Engineer: An arginine on a helix, with an antibody tryptophan resting against it, marks this site on an antibiotic biosynthesis monooxygenase family protein from Rhodobacterales.

The target is: MTKAAEIVTFRLKPEATPDAFRAAMDTMQPFVDRHGGVISRTLSCDDTGLWTDHILWESLEAAQSLAAQFMEAPETQAARDLIDGPTVEMRHAMVHMQKG

The starting antibody Fv is: VH: EVQLVESGGGLVQPDGSLRLSCAVSGYKDIYWVSLNWIRQTPGKGLEWVASVLGNLGTFYNPSVKGRITISRDGSKNTFYLQMNSLRAEDTAVYYCAKYGVLPDGSVDDVWGQGTLVTVSS VL: DIQLTQSPSSLSASVGDRVTITCRASKSIYKYKYNYLNWYQQKPGRAPKLLIYAADNLQSGVPSRFSGSGSGTHFTLTISSLQPEDFATYYCQQRYPYSWTFGQGTKVEIK

A model of the two together, with the target as the first chain:
């Protein structure tokens, strides 16, 4: 089964802080853990304020399944309230090489 | 309490165009709303037409791809279904529906009342 | 790509009867511990109403005479004792991962 990368980029609303956003992302984690299929997840932010949520999934199907279960989940509400929705971009890519 | 209200249906000539609207209330940021257009004819039952799944993108039934476009306007809390090159088989009641799987696995399922589109013959 | 086939297409029954409707999926819709199969009831002139979600869970506000069972490719909706308000058309529906598919419907009529 071929692994898939999910890459999500976005900006936060002007009133949001990184600490509040990280806390909001933490509240989603138990749901993600129960669903399964995540191999690794890295959340980063560059010096322009562009956030990247890079998720390595065991399959594209796993990523799609979580999206179908998650998009309006109450645990995602805190993060959704802080993210500037129109700035969100998401893509899936099949993994060809992973080291580390 | 989320409510959905469709509008914009009516009588249209073959090969014509029509834009349907789905006004969403009870929700603050429609960029996070997953919204679906479902249509129904007596002979075909329920048929999925198109969806906007939050910021994941737009998805279309192959039978309507190329003729139908779904979009949204966050300033008006409204989703749109643009239908072009209409055919007799597009005659149906069109519903918008919000659908989501909650963390406990349950479904949040809300439908509008429907709007009738009639393509004259 | 996933097709749902309901059986029967219609049936006639009396109040108090036990009614069973089946739905078969062309591919498994059990993914990551979740069956993506729902059951809807629709009365004329009304939008569909969700009865059963995830194959066997009763939606809030739906009477306990309704139940669902099955997994993967075979699913069943049961009405244990049919009531006058239950004469309607029933649809199975799936949503995996992003497209929707409905069964063709089962009309339950008064005998």
């Amino acid at each position: 089964m071929t692994k898939a990368a999910e890459i999500v980029t976005f900006r936060l609303k002007p009133e949001a802080t990184p600490d509040a956003f990280r806390a909001a992302m933490d509240t989603m984690q138990p749901f993600v853990d129960r669903h399964g299929g995540v191999i690794s997840r890295t959340l980063s932010c560059d010096d322009t304020g562009l956030w990247t949520d890079h998720i390595l999934w065991e399959s594209l199907e796993a990523a799609q399944s979580l999206a179908a279960q998650f998009m309006e989940a109450p645990e995602t509400q805190a993060a959704r309230d802080l993210i500037d929705g129109p700035t969100v971009e998401m893509r899936h890519a099949m993994v060809h090489m992973q080291k580390g | 309490e989320v409510q959905l209200v469709e509008s914009g249906g009516g009588l249209v000539q073959p090969d014509g165009s029509l834009r349907l609207s789905c006004a969403v209330s009870g929700y603050k940021d429609i960029y996070w709303v997953s919204l679906n257009w479902i249509r129904q004819t007596p002979g075909k039952g329920l048929e999925w037409v198109a969806s906007v799944l939050g910021n994941l993108g737009t998805f279309y039934n192959p039978s309507v791809k190329g003729r139908i476009t779904i979009s949204r306007d966050g300033s008006k809390n409204t989703f749109y279904l643009q239908m072009n090159s209409l055919r007799a088989e597009d005659t149906a009641v069109y519903y918008c529906a919000k659908y989501g799987v909650l963390p406990d696995g349950s479904v949040d399922d809300v439908w509008g009342q429907g709007t009738l589109v009639t393509v004259s013959s | 790509d996933i097709q749902l086939t309901q059986s029967p297409s219609s049936l006639s029954a009396s109040v108090g009867d036990r009614v069973t409707i089946t739905c078969r999926a062309s591919k498994s819709i059990y993914k990551y511990k979740y069956n993506y199969l729902n059951w809807y009831q629709q009365k004329p002139g009304r939008a569909p109403k969700l009865l059963i979600y995830a194959a066997d869970n009763l939606q809030s506000g739906v009477p306990s005479r309704f139940s669902g069972s099955g997994s993967g490719t075979h699913f069943t909706l049961t009405i244990s004792s049919l009531q006058p308000e239950d004469f309607a058309t029933y649809y199975c529906q799936q949503r995996y991962p992003y497209s929707w598919t409905f069964g063709q419907g089962t009309k339950v009529e008064i005998k």

Analyst: Every structure and binding outcome here comes from computation, not experiment. Numbering runs sequentially along each chain. H: and L: mark the binder's heavy and light chains, and residues without a prefix are the target's.

Engineer: In CDR-H1, H:Y31 lies against G85 and P86, while H:V33 has no stable contact. Will the target be bound less tightly after H:Y31->W + H:V33->A?

Analyst: No, more tightly, by prediction, and this candidate becomes the current lead. H:W31 keeps both contacts and adds a hydrogen bond to the G85 backbone, while H:A33 stays off the target. The larger ring may cover that patch better, though neither mutation is tested alone.

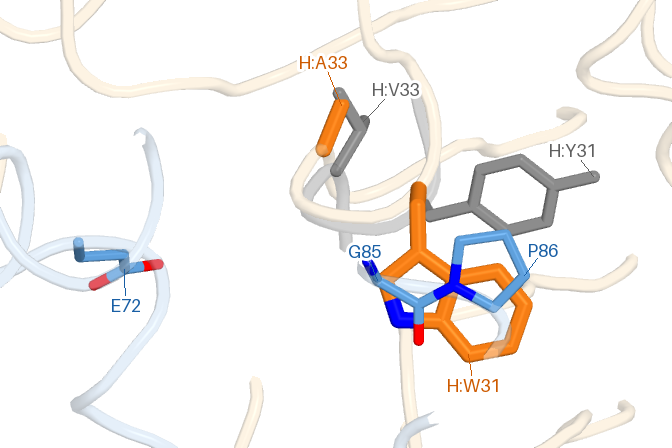
H:Y31->W + H:V33->A with E72, G85 and P86, showing old side chains in gray, new ones in orange and target residues in blue. The close-ups each come from a single predicted structure, whose polar contacts are dashed; the text follows the consensus of the predictions, so the two can differ.

Engineer: L:Y34 in CDR-L1 touches Q69 and hydrogen-bonds to E72, and L:Y98 in CDR-L3 meets A68. Any binding benefit from L:Y34->E + L:Y98->W?

Analyst: None. It's a predicted liability. L:E34 loses contact, L:W98 sits against Q64 instead, and L:Y36 loses its bond to the S65 backbone. An acid may be unwelcome near the acidic E72.

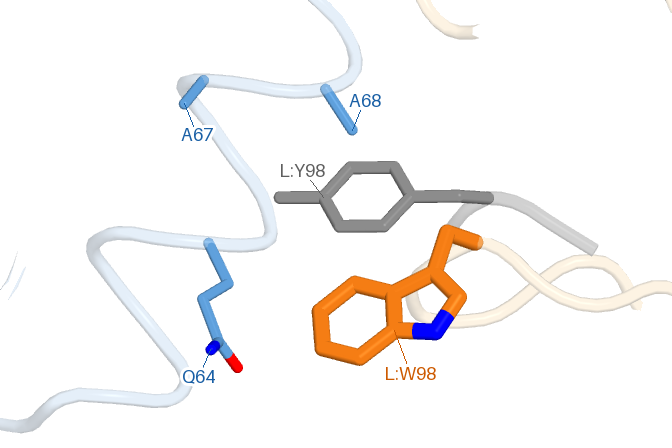
L:Y98->W with Q64, A67 and A68.

Engineer: L:Y36 hydrogen-bonds to S65 and Q69, and L:Y96 rests on S65. Does L:Y36->H + L:Y96->A make this a weaker binder?

Analyst: Yes, weaker in the model. L:H36 only grazes those partners, L:A96 has no stable contact, and the L:Y34 bond to E72 disappears. The shorter side chains probably struggle to reach this helix.

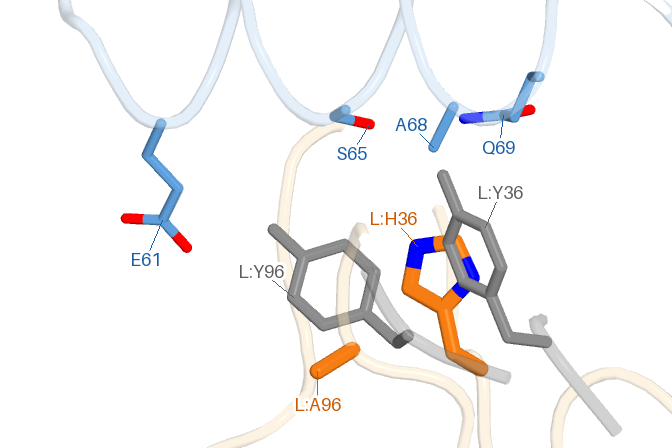
L:Y36->H + L:Y96->A with E61, S65, A68 and Q69.

Engineer: H:G54 in CDR-H2 brushes M71, and H:V101 in CDR-H3 sits against E72 and P74. With H:G54->E + H:V101->Y, would binding suffer?

Analyst: Yes, predicted binding would suffer badly. No reliable arrangement of the complex emerges, so contacts cannot explain the loss. Crowding by the larger side chains is one possibility.

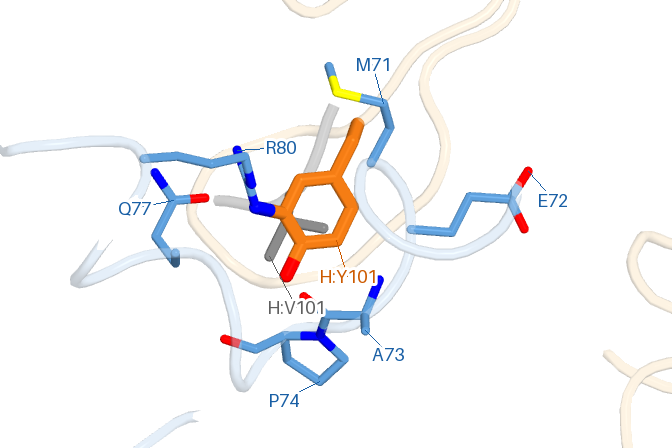
H:V101->Y with M71, E72, P74 and Q77.

Engineer: H:W32 nestles among F70, R80, I83, G85 and V88 and hydrogen-bonds to the R80 backbone. L:R95 forms a salt bridge with E72. Would the H:W32->D + L:R95->N variant bind weaker than the current lead, or stronger?

Analyst: Far weaker, the prediction says. H:D32 forms a salt bridge with R80 but gives up the hydrophobic contacts and sits near the like-charged D81. L:N95 loses E72. A new charge pair seems poor compensation for those losses.

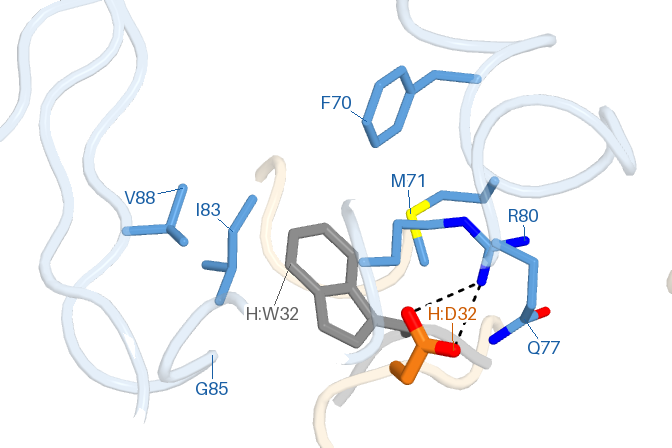
H:W32->D with F70, R80, I83 and V88.

Engineer: Take that same tryptophan, along with L:Y36 and its bonds to S65 and Q69. Will the target be bound less tightly after H:W32->V + L:Y36->S?

Analyst: Yes, far less tightly in the model, which cannot place the binder with confidence. Valine is hydrophobic and serine keeps a hydroxyl, but both probably lack the reach of the aromatics they replace.

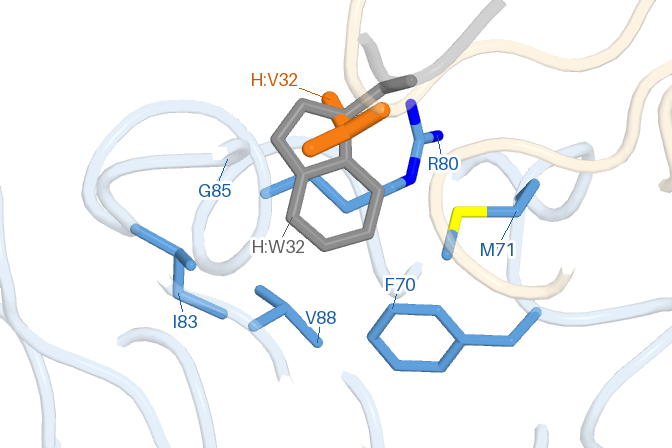
H:W32->V with F70, M71, R80 and I83.

Engineer: Any binding benefit from H:W32->Y + L:Y34->D, replacing the tryptophan beside R80 and the tyrosine on Q69 and E72?

Analyst: None. It's a large predicted liability, with no dependable structure to inspect. Tyrosine may not reproduce the indole's shape and hydrogen bond, and aspartate may repel E72. Their effects cannot be separated.

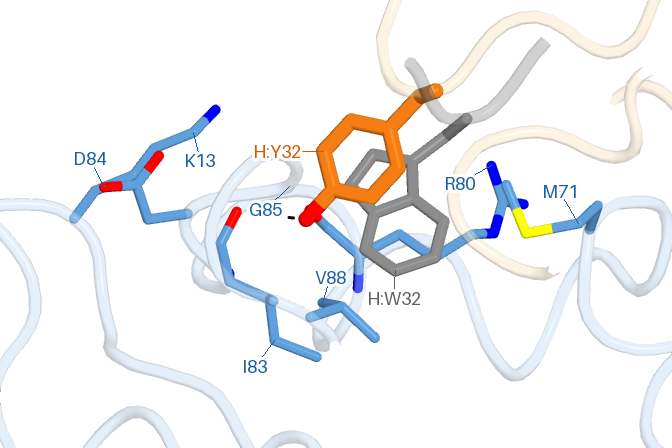
H:W32->Y with R80, I83, G85 and V88.

Engineer: H:D29 in CDR-H1 only skims K13, and L:Y34 still holds Q69 and E72. Does H:D29->G + L:Y34->S make the binder weaker?

Analyst: Yes, it is predicted to be weaker. Neither new residue keeps a stable contact, and L:Y36 loses its bond to the S65 backbone. Serine is neutral, so losing the tyrosine may matter beyond any charge effect, though each replacement of L:Y34 comes with another mutation.

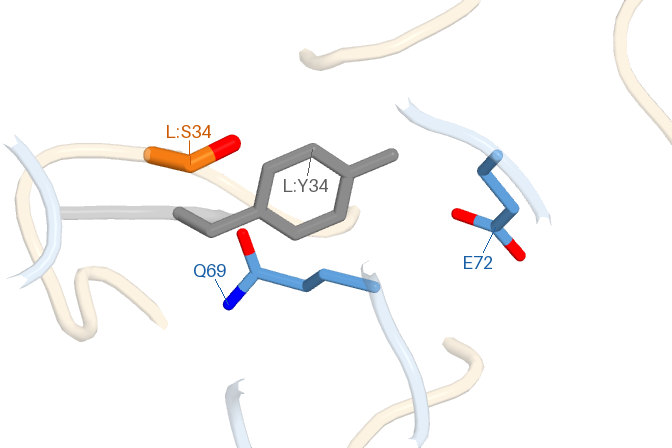
L:Y34->S with Q69 and E72.

Engineer: In CDR-H2, H:L53 leans on M71 and H:L56 on A67. If H:L53->I + H:L56->M were made, would binding suffer?

Analyst: Yes, modelled binding would suffer. H:M56 reaches both A67 and M90, but H:I53 loses M71. The bonds from L:Y34 to E72 and L:Y36 to the S65 backbone also go. Isoleucine branches closer to the backbone than leucine, which may spoil the fit.

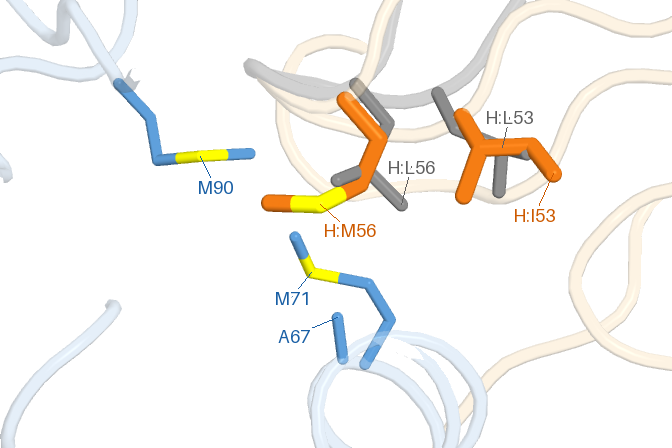
H:L53->I + H:L56->M with A67, M71 and M90.

Engineer: H:G105 in CDR-H3 grazes P74. L:Y32 contacts H35, G36, E61, A62 and S65 and hydrogen-bonds to S59. Would H:G105->R + L:Y32->R bind weaker than the current lead, or stronger?

Analyst: Stronger, by prediction, and both mutations carry forward. H:R105 forms a salt bridge with E75, despite the nearby positive R34. L:R32 pairs with E61 and hydrogen-bonds to the H35 and G36 backbones. The binder shifts, gaining salt bridges from H:K28 to D81 and H:K98 to E72, while L:K31 loses its bridge to E61. H:L102 gains packing against Q69 as L:Y34 gives it up. Better matching of the target's acids plausibly explains the joint gain.

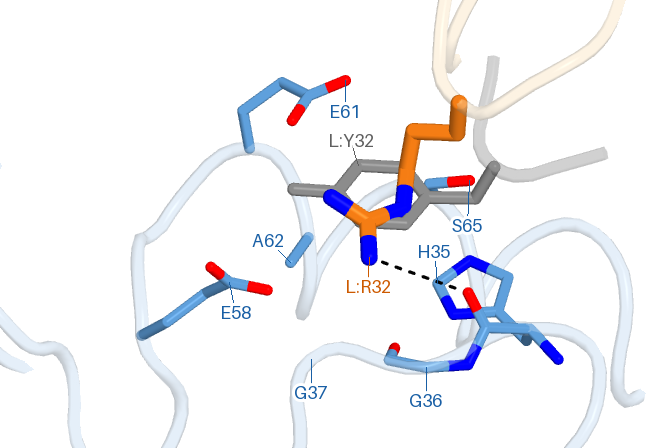
L:Y32->R with H35, G36, E61 and A62.

Engineer: H:G100 lightly touches E72, and L:R32 now engages H35, G36, E61 and A62. Will the target be bound less tightly after H:G100->Q + L:R32->Y?

Analyst: Yes, far less tightly, as computed. H:Q100 finds no stable partner. L:Y32 bonds to E58 but lacks arginine's salt bridge and backbone bonds, and H:L102 leaves Q69 and A73. Losing the arginine, disturbing CDR-H3, or both could be responsible.

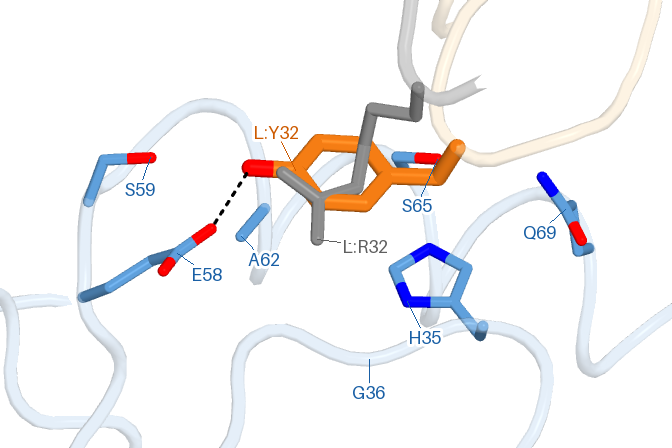
L:R32->Y with H35, G36, E58 and A62.

Engineer: H:V101 now just brushes Q69 and E72, and H:P103 rests on Q69. Any binding benefit from H:V101->T + H:P103->E?

Analyst: None. The predicted cost is large. H:T101 stays peripheral, and H:E103 only skims F31, R34 and Q69. H:L102 loses Q69, and L:K33 loses its bond to the R34 backbone. Proline's rigidity may help hold this loop in place.

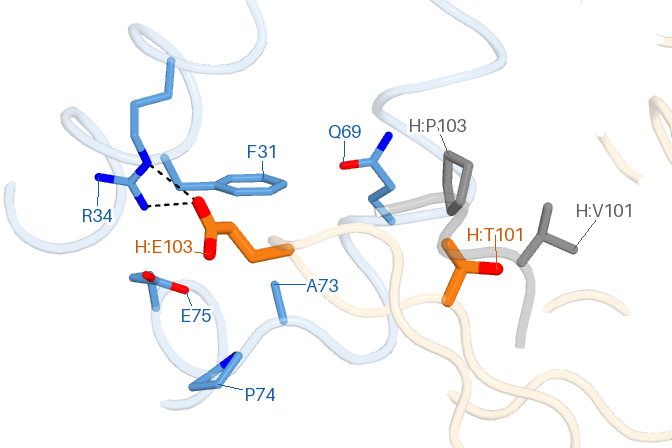
H:V101->T + H:P103->E with F31, R34 and Q69, the old binder overlaid on the new pose.

Engineer: H:N55 hydrogen-bonds to the G85 backbone and touches V88, while H:K98 pairs with E72. Does H:N55->Y + H:K98->G weaken the binder?

Analyst: Yes, weaker binding is expected. H:Y55 lies against V88 and M90 without the backbone bond, and H:G98 loses contact. L:R95 picks up E72, but H:L56 and H:L102 lose some packing. The added ring apparently cannot offset these losses.

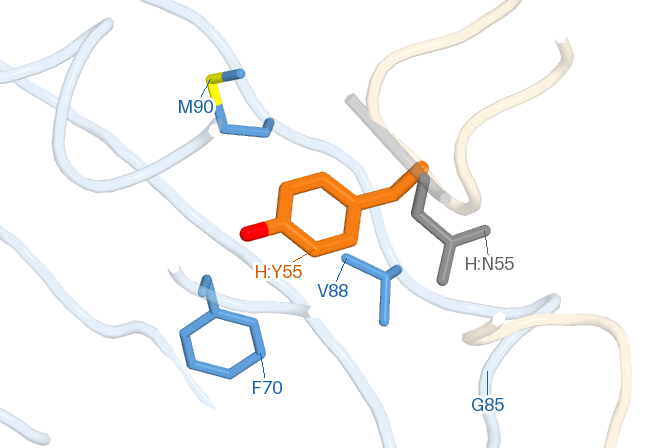
H:N55->Y with F70, G85, V88 and M90.

Engineer: H:G100 skims E72, and H:R105 pairs with E75 near R34. With H:G100->N + H:R105->L, would binding suffer?

Analyst: Yes, in the prediction it would. H:N100 still only skims E72, H:L105 has no stable contact, and L:K33 loses its R34 bond. The E75 salt bridge may be worth the repulsion from R34, although replacing the glycine could also hurt.

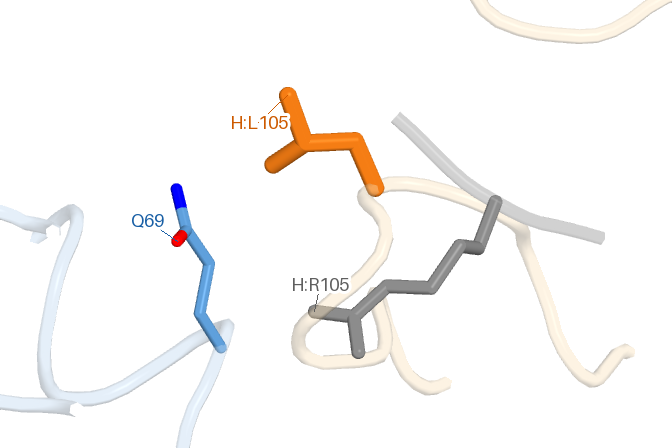
H:R105->L with Q69, the old binder overlaid on the new pose.

Engineer: H:L56 contacts A67, M71 and M90, and H:V101 grazes Q69 and E72. Would H:L56->F + H:V101->T bind weaker than the current lead, or stronger?

Analyst: Stronger, according to the model, making this candidate the current lead. H:F56 keeps leucine's partners and adds F70 and V88. H:L53 gains A67, while H:W32 loses G85. H:T101 remains marginal, so the ring filling a hydrophobic patch is a plausible cause, though it is not isolated.

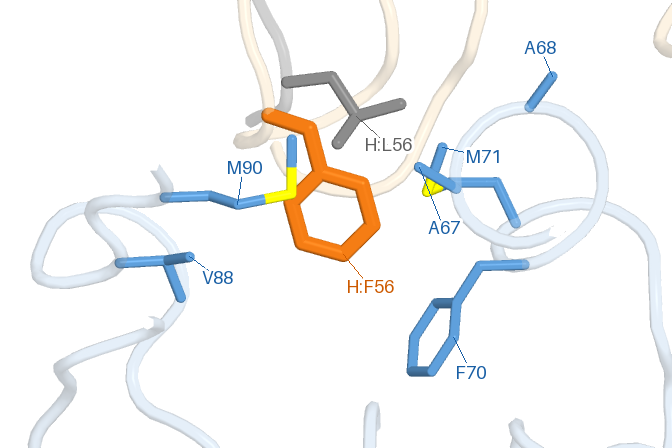
H:L56->F with A67, F70, M71, V88 and M90.

Engineer: H:G100 still brushes E72, and L:Y96 lies against E61 and S65, hydrogen-bonding to E61. Will the target be bound less tightly after H:G100->A + L:Y96->K?

Analyst: Yes, less tightly, by prediction. H:A100 adds no contact, L:K96 finds no stable partner, and L:Y36 loses its bond to Q69. Even with E61 available, a flexible positive side chain seems no substitute for tyrosine's ring and hydroxyl, though the alanine may contribute.

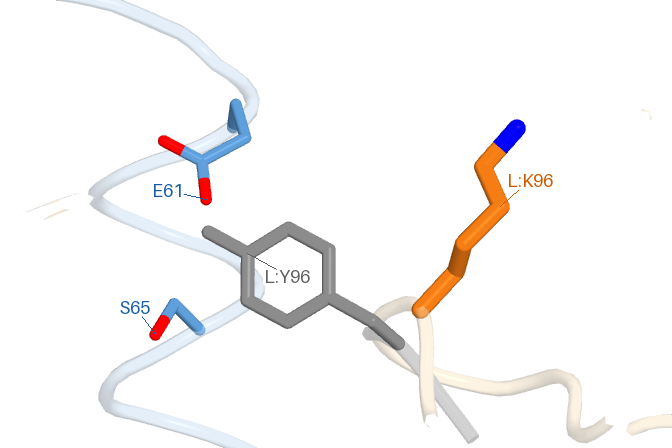
L:Y96->K with E61 and S65.

Engineer: Which design comes out best overall?

Analyst: The one carrying H:Y31->W + H:V33->A + H:L56->F + H:V101->T + H:G105->R + L:Y32->R. It is predicted to bind far better than the start, with a confidently modelled interface.

Its sequence is: VH: EVQLVESGGGLVQPDGSLRLSCAVSGYKDIWWASLNWIRQTPGKGLEWVASVLGNFGTFYNPSVKGRITISRDGSKNTFYLQMNSLRAEDTAVYYCAKYGTLPDRSVDDVWGQGTLVTVSS VL: DIQLTQSPSSLSASVGDRVTITCRASKSIYKRKYNYLNWYQQKPGRAPKLLIYAADNLQSGVPSRFSGSGSGTHFTLTISSLQPEDFATYYCQQRYPYSWTFGQGTKVEIK

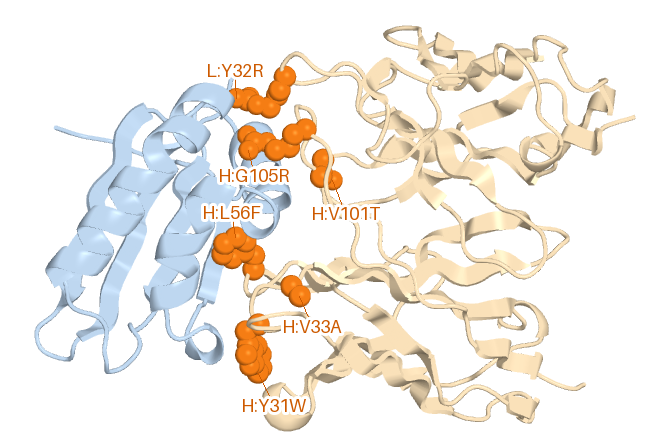
The whole final complex, with the target pale blue, the binder pale orange and side chains that differ from the start as orange spheres.

Engineer: What does this target want from a binder?

Analyst: The predictions favor large aromatics on the hydrophobic patch formed by F70, M71, I83, V88 and M90. H:W32 and H:F56 cover it, with H:L53 alongside and H:W31 over G85 and P86. Hydrogen bonds to the target's backbone, from H:W32 to R80 and H:N55 to G85, secure its edge.

Around it, they favor positive side chains that reach the target's acids: L:R32 at E61, H:K98 at E72, H:R105 at E75 and H:K28 at D81. Along the helix from E61 to Q69, they favor tyrosines L:Y36 and L:Y96 for hydrogen bonding, with H:L102 and H:P103 against Q69.

They disfavor candidates that shrink H:W32 or those tyrosines, put acids into the contact loops, or replace H:G100, even with alanine. Because the mutations come in pairs, each preference at a single position remains an inference.